How can an antibody grip a surface where nonpolar side chains, charged groups and exposed backbone lie side by side? This site, formed by loops and helices of a universal stress protein from Micrococcales, poses that problem to an antibody Fv. All structures and binding effects here are computed, not measured.

Target sequence: MSIVVGFLPTPEGAAALEAARREAAAQSTTLVIVNVGSPRHGLHHQEQEEANQAAVEQLEKELRAAGADFRLVHPVGDYDPAEEILKAAEDPQVELIVLGLRRRTPVGKMLLGSTAQRVLLQSDCPVLAVKAHH

Starting design: VH: QVELVQSGAEVKKPGESLKISCKGSGYDFLDSIVGWVRQAPGKGLEWMGIIYIFTDLIRYSPSFQGQVTISADKSISTAYLQWSSLKASDTAMYYCARMEGFDYDDPSDYWGQGTLVTVSS VL: DIALTQPASVSGSPGQSITISCTGTSSDVVDLEYVSWYQQHPGKAPKLMIYEVSKRQSGVSNRFSGSKSGNTASLTISGLQAEDEADYYCSSYDKKNRYEVFGGGTKLTVL

In silico complex, binder last:
Amino acid sequence: MSIVVGFLPTPEGAAALEAARREAAAQSTTLVIVNVGSPRHGLHHQEQEEANQAAVEQLEKELRAAGADFRLVHPVGDYDPAEEILKAAEDPQVELIVLGLRRRTPVGKMLLGSTAQRVLLQSDCPVLAVKAHH
Amino acid sequence: QVELVQSGAEVKKPGESLKISCKGSGYDFLDSIVGWVRQAPGKGLEWMGIIYIFTDLIRYSPSFQGQVTISADKSISTAYLQWSSLKASDTAMYYCARMEGFDYDDPSDYWGQGTLVTVSS
Amino acid sequence: DIALTQPASVSGSPGQSITISCTGTSSDVVDLEYVSWYQQHPGKAPKLMIYEVSKRQSGVSNRFSGSKSGNTASLTISGLQAEDEADYYCSSYDKKNRYEVFGGGTKLTVL
Repeated sequence: MSIVVGFLPTPEGAAALEAARREAAAQSTTLVIVNVGSPRHGLHHQEQEEANQAAVEQLEKELRAAGADFRLVHPVGDYDPAEEILKAAEDPQVELIVLGLRRRTPVGKMLLGSTAQRVLLQSDCPVLAVKAHH
Repeated sequence: QVELVQSGAEVKKPGESLKISCKGSGYDFLDSIVGWVRQAPGKGLEWMGIIYIFTDLIRYSPSFQGQVTISADKSISTAYLQWSSLKASDTAMYYCARMEGFDYDDPSDYWGQGTLVTVSS
Repeated sequence: DIALTQPASVSGSPGQSITISCTGTSSDVVDLEYVSWYQQHPGKAPKLMIYEVSKRQSGVSNRFSGSKSGNTASLTISGLQAEDEADYYCSSYDKKNRYEVFGGGTKLTVL
């Protein structure tokens, strides 16, 4: 039994990971952490990529120290975040996908990011969507 | 409305400490990057450093490493720029800027109004 | 070290097109794939105009366009107007020192 979780070092990504870890611990299941997203190109693009890599390295260290049963999927190059999450969930052992939902500002037009929307529409297994807490 | 409000102008003497602030509102402060920019009188813009608010990762430009401290207080959506001992050459306008974090559909930046710091004996 | 070089000033008449250059020291130092352009009027904060070489920020007139060739990025302003008179800065990533840098700035005068 496995749980797939989409992760970026954001408030919503952290909330998704926390929820996925609670589910995995309760059932003694494997976490499949899919570190994918669409880092914004343009302003400080390289610094954003470096910050993501640092966060992934720290997360891996913490999970190993806690003795967690996990796998990290960290695709490189040109990939589609939703497709990577859905591909990880094609494994018959995966029974849950966990995603974070980005908080909207009053001026924001999107209630649901494009990655989350595609995963919700195309997944064959249950999807748990969580919001960040402040 | 997205807004960055900086603390008011400062007149200081060499050797004094100073901490200036940049308070953000109208957006998710935790899902942002805040940068500090210096502009000496009649001179160009210089990136001083950035802070990734959620992770507290801080990167300084080499000229400013060890010269200033960048920090934030997440509970009040405020970023800070701090000197332990001001020099006359620190006389400048200081801007904060909020940049997009991760997974944005429409990148944008927002700038504070600037804080003029004057250091003279 | 100056990683990005801009002319100190450029000028043009209303209705003309002008181009401001931003030249990197070398491709090994500055990543011109991710050049941004900022406009700054006197006494005001900078405003992002162009990112990723040629993408216009939301709300920016299509009179502003960006391009690059070799180690030089360019900001072109067509149909020059009086309100375009400002300082313009390019910005990009310094790969050697791993931080963002500004060019020296260009004063645009509209005659």

Numbering runs sequentially along each chain. Binder residues are marked VH or VL, and unmarked residues belong to the target. Each variant is made from, and compared with, the best design so far, called the parent sequence.

## Variant 1

Problem: Where does the variant with VH Y52N and VL Y51W land relative to the parent sequence?

Solution: Below it, by prediction. VH Y52 in CDR-H2 lies against target E47, Q48 and A51 and hydrogen-bonds to the E47 and Q48 backbone, while framework residue VL Y51 only grazes G42. The variant has no reliable pose, and this pair alone cannot assign blame.

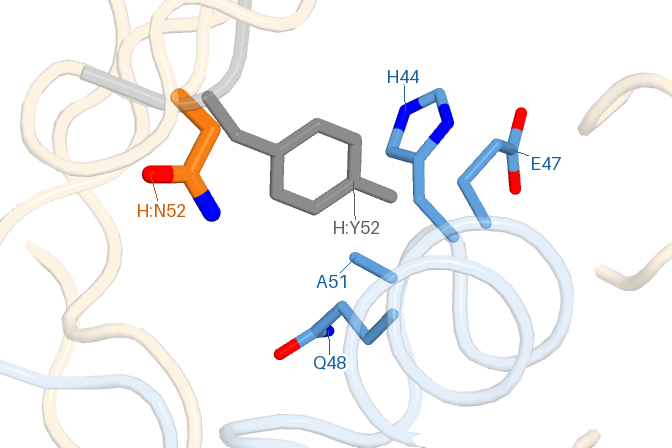
VH Y52N is shown with the old side chain gray, the new one orange, and target H44, E47, Q48 and A51 blue. These views use one predicted model apiece and draw its polar contacts as dashes; only those that persist from model to model count as bonds in the text.

## Variant 2

Problem: Does VL Y51W alone reduce affinity for the target?

Solution: No, predicted affinity seems steady. The tyrosine hardly reaches target G42, and tryptophan finds no lasting contact. This tolerance suggests that VH Y52N causes the previous loss.

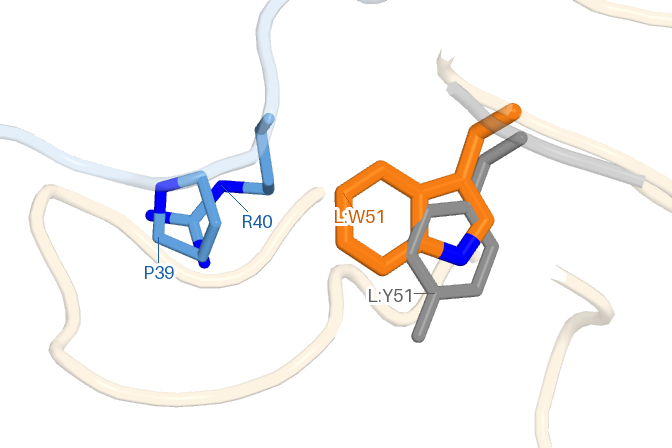
VL Y51W appears near target P39 and R40, with the old binder overlaid on the new pose.

## Variant 3

Problem: Is VH D105Y with VL Y93K harmful or helpful?

Solution: Very harmful, according to the prediction. VL Y93 in CDR-L3 rests on target Q46 and E47 and hydrogen-bonds to E50, whereas VH D105 in CDR-H3 just brushes R40. Losing the VL tyrosine may be the larger cost, but no dependable pose emerges and neither substitution is tested alone.

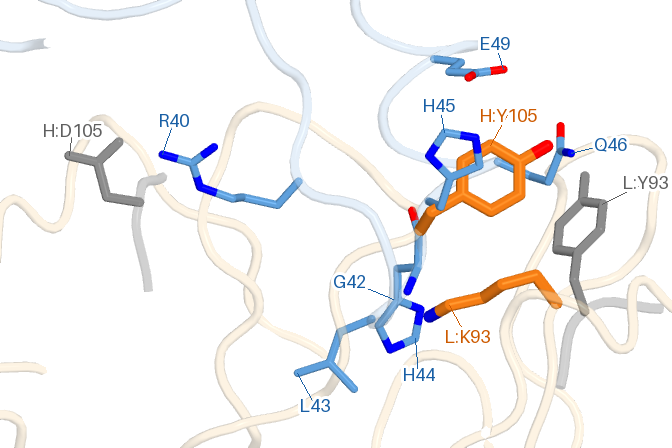
VH D105Y and VL Y93K are overlaid on the earlier pose, near target R40, H44 and Q46.

## Variant 4

Problem: Explain whether the variant with VH I33N and VL E52S gains or loses affinity.

Solution: It loses predicted affinity. VH I33 in CDR-H1 presses against target Q48, and VL E52 in CDR-L2 touches G42 and hydrogen-bonds to its backbone. Asparagine is more polar than isoleucine and serine is shorter than glutamate, so either could matter. The new contacts are uncertain.

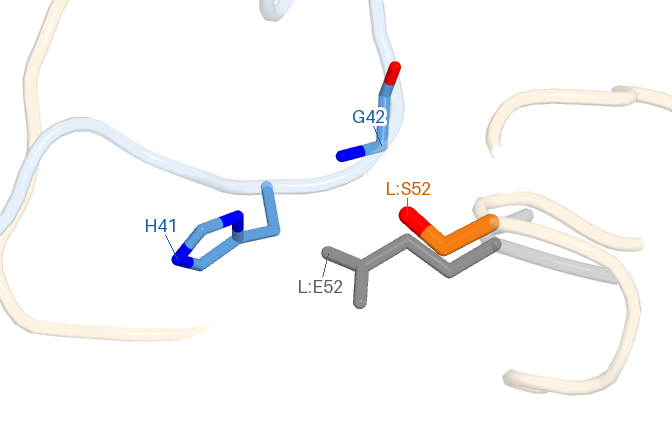
VL E52S is overlaid on the earlier pose beside target H41 and G42.

## Variant 5

Problem: Where does VH L30M with VH D103E rank against the parent sequence?

Solution: It is predicted to rank lower. VH L30 in CDR-H1 skims target P11, and VH D103 in CDR-H3 makes a backbone hydrogen bond to R102. Both substitutions are conservative, and without a trustworthy pose the contacts do not explain the loss.

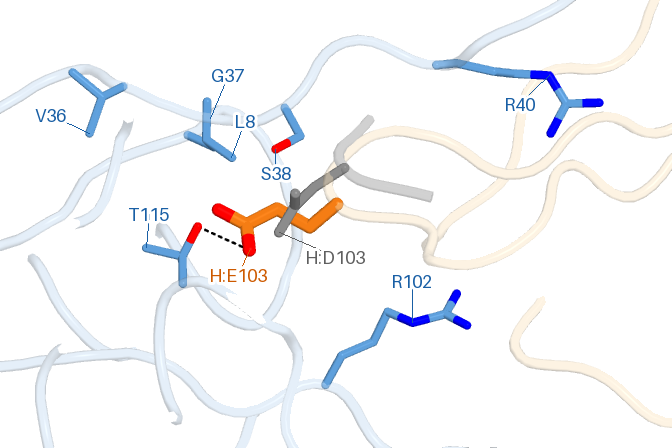
VH D103E is shown with target residues including L8, R40 and R102.

## Variant 6

Problem: Does VH D109M reduce affinity for the target?

Solution: No, predicted affinity seems to increase. Aspartate at this CDR-H3 position scarcely reaches target L43, while methionine settles against it. A flexible nonpolar side chain probably suits leucine better than a carboxylate, which is costly to remove from water. VH D109M joins the parent sequence.

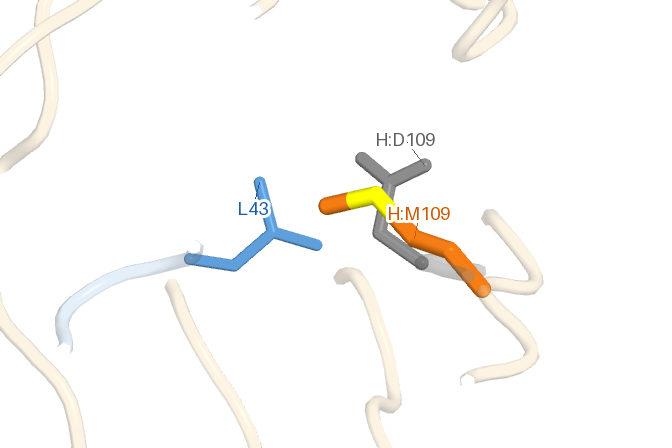
VH D109M is shown beside target L43.

## Variant 7

Problem: Is VH M99E harmful or helpful?

Solution: Harmful, as modelled. VH M99 in CDR-H3 lies against target L43 and H44. Glutamate keeps both contacts and adds a hydrogen bond to H44, but the cost of placing a charge beside leucine plausibly outweighs that bond.

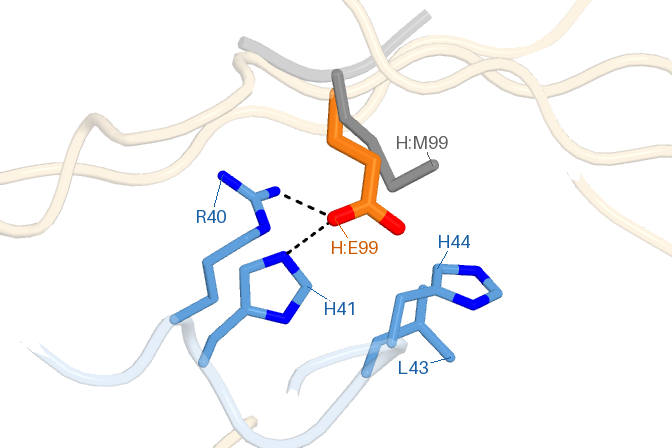
VH M99E is shown with target R40, H41, L43 and H44.

## Variant 8

Problem: Explain whether combining VH S32Y and VL R98K gains or loses affinity.

Solution: The pair gains predicted affinity. VH S32 in CDR-H1 has no stable contact, and tyrosine there lightly touches target R102. In CDR-L3, VL R98K trades a salt bridge with E50 for a glancing contact with E47, while VH D31 also loses contacts with P11 and R102. These changes do not explain the gain, and neither substitution can take sole credit. Both are carried forward.

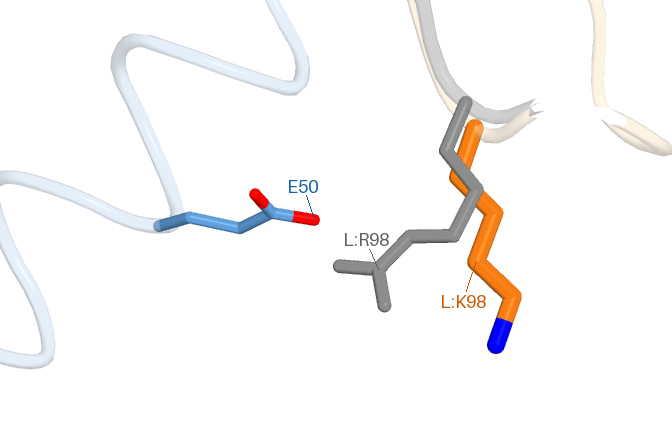
VL R98K is shown with target E50.

## Variant 9

Problem: Where does VH M99G land relative to the parent sequence?

Solution: Below it in the predictions. Glycine has no side chain, so methionine's packing against target L43 and H44 disappears, and several contacts shift elsewhere. Together with VH M99E, this suggests that the position needs nonpolar bulk.

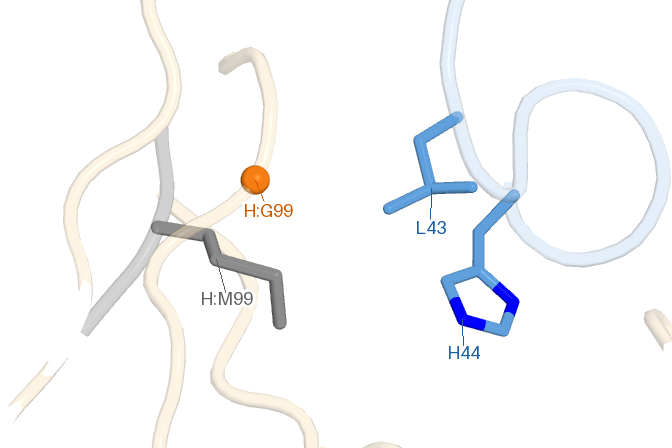
VH M99G is shown beside target L43 and H44.

## Variant 10

Problem: Does VH D106I weaken binding to the target?

Solution: No, computed affinity seems about the same. Neither side chain holds a target contact at this CDR-H3 position, so the added nonpolar surface presumably has nothing to bury itself against. The parent sequence keeps aspartate.

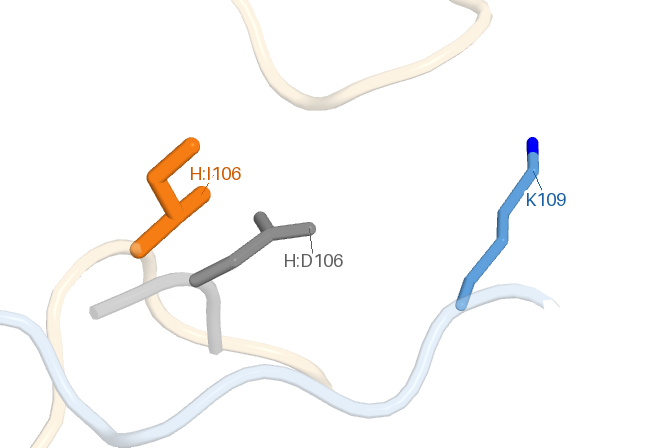
VH D106I is shown with target K109.

## Variant 11

Problem: Is VH Y52D harmful or helpful?

Solution: It is predicted to be severely harmful. The tyrosine covers target Q48 and A51 and hydrogen-bonds to the Q48 backbone, while the variant cannot be placed with confidence. As with asparagine, losing the ring is a likely cause, and a negative charge near target E47 may add repulsion.

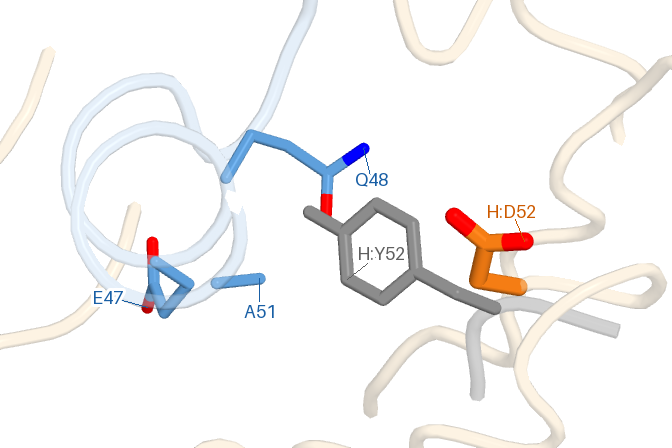
VH Y52D is shown with target E47, Q48 and A51.

## Variant 12

Problem: Explain whether the variant with VH F54R and VH Y104W gains or loses affinity.

Solution: It loses a great deal of predicted affinity. VH F54 in CDR-H2 nestles among target P9, T10, P11 and A14, a largely nonpolar patch that probably suits arginine poorly. VH Y104 in CDR-H3 contacts P39 and hydrogen-bonds to the G42 backbone, which tryptophan might disrupt. No reliable pose results, and the two effects cannot be separated.

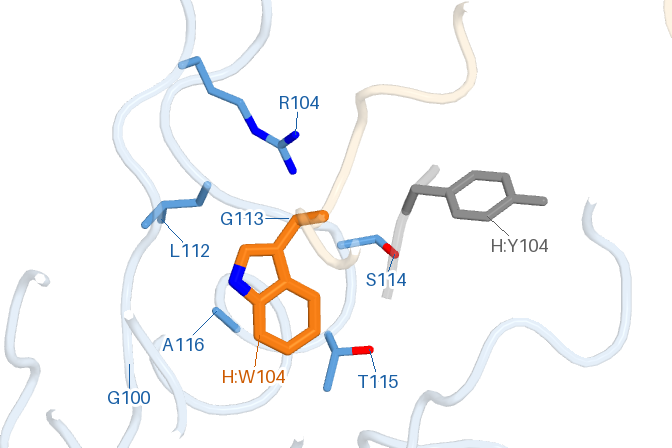
VH Y104W is overlaid on the earlier pose near target R104, L112, G113 and S114.

## Variant 13

Problem: Where does VH F54S with VL E100S stand relative to the parent sequence?

Solution: Far below it, by prediction, and with no clear pose. Serine is probably too small and polar to replace the VH F54 ring against the target prolines. However, VL E100 in CDR-L3 touches H44 and makes a backbone hydrogen bond to E47 despite their like charges, so its replacement may also contribute.

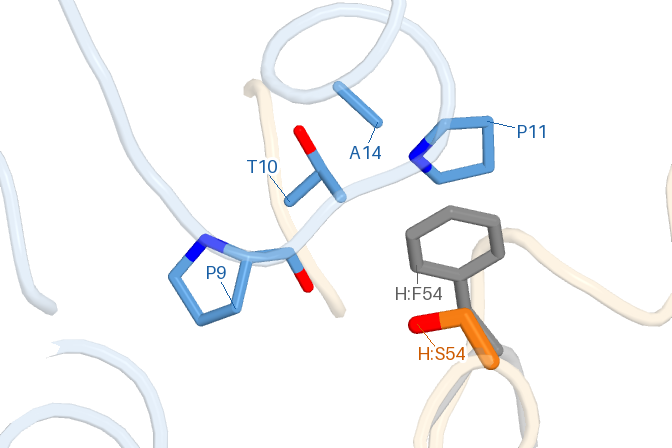
VH F54S is overlaid on the earlier pose with target P9, T10, P11 and A14.

## Variant 14

Problem: Does VH F102E reduce affinity for the target?

Solution: Yes, predicted affinity falls sharply. VH F102 in CDR-H3 fits among target L8, P9, T10, S38, P39, Q48 and N52, whereas glutamate merely grazes R102. The ring appears to fill a space between several target segments that a water-loving carboxylate cannot occupy favorably.

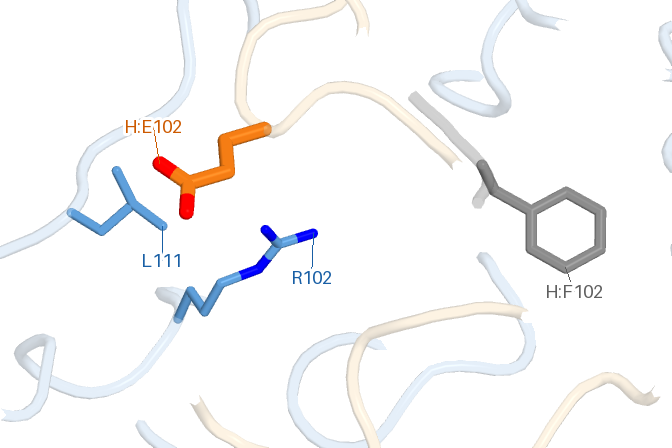
VH F102E appears with target R102 and L111, with the old binder overlaid on the new pose.

## Variant 15

Problem: Is VH Y52F harmful or helpful?

Solution: Helpful, according to the prediction. Phenylalanine gives up the hydrogen bond to the target Q48 backbone but stays against Q48 and A51. Meanwhile, VH I50 gains contact with E47, and VH E100 gains a backbone hydrogen bond to Q48. Given the losses with asparagine and aspartate, the ring seems to matter more than the hydroxyl. The substitution is kept.

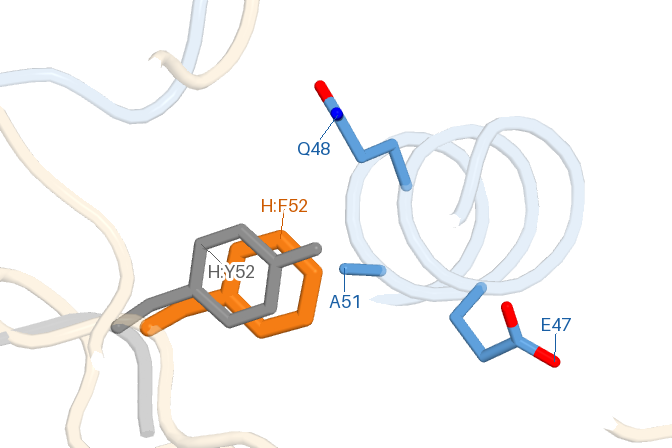
VH Y52F is shown with target E47, Q48 and A51.

## What the target favors

The best design carries VH S32Y, VH Y52F, VH D109M and VL R98K. It has a confidently modelled interface and ranks far above the start in predicted binding.

Final design: VH: QVELVQSGAEVKKPGESLKISCKGSGYDFLDYIVGWVRQAPGKGLEWMGIIFIFTDLIRYSPSFQGQVTISADKSISTAYLQWSSLKASDTAMYYCARMEGFDYDDPSMYWGQGTLVTVSS VL: DIALTQPASVSGSPGQSITISCTGTSSDVVDLEYVSWYQQHPGKAPKLMIYEVSKRQSGVSNRFSGSKSGNTASLTISGLQAEDEADYYCSSYDKKNKYEVFGGGTKLTVL

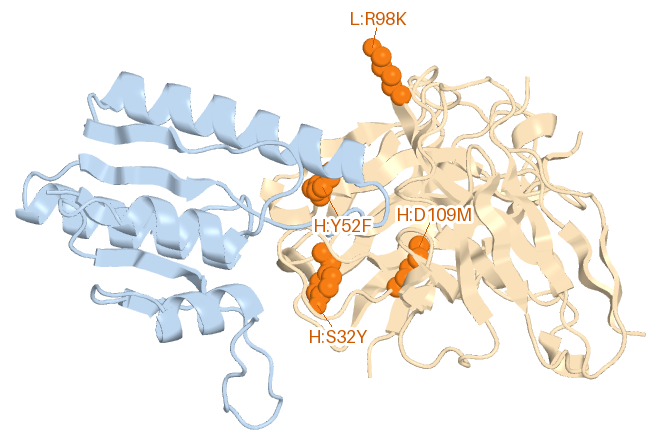
The final complex shows the target in pale blue, the binder in pale orange, and side chains that differ from the start as orange spheres.

The predictions favor an aromatic core: VH F102 between the target's P9 loop and Q48 helix, VH F52 against Q48 and A51, and probably VH F54 against P9, T10, P11 and A14, although that position is only changed in pairs. They also favor nonpolar side chains such as methionine at VH 99 and VH 109, beside target L43. Paired substitutions give weaker support for keeping VH I33, VH Y104, VL E52 and VL Y93, while VL 51 and VH 106 tolerate the replacements tried.

The changes to avoid are charged or small polar residues in place of the core rings, and glutamate or glycine at VH 99. At these positions, well-fitted nonpolar surface is expected to be worth more than an extra hydrogen bond.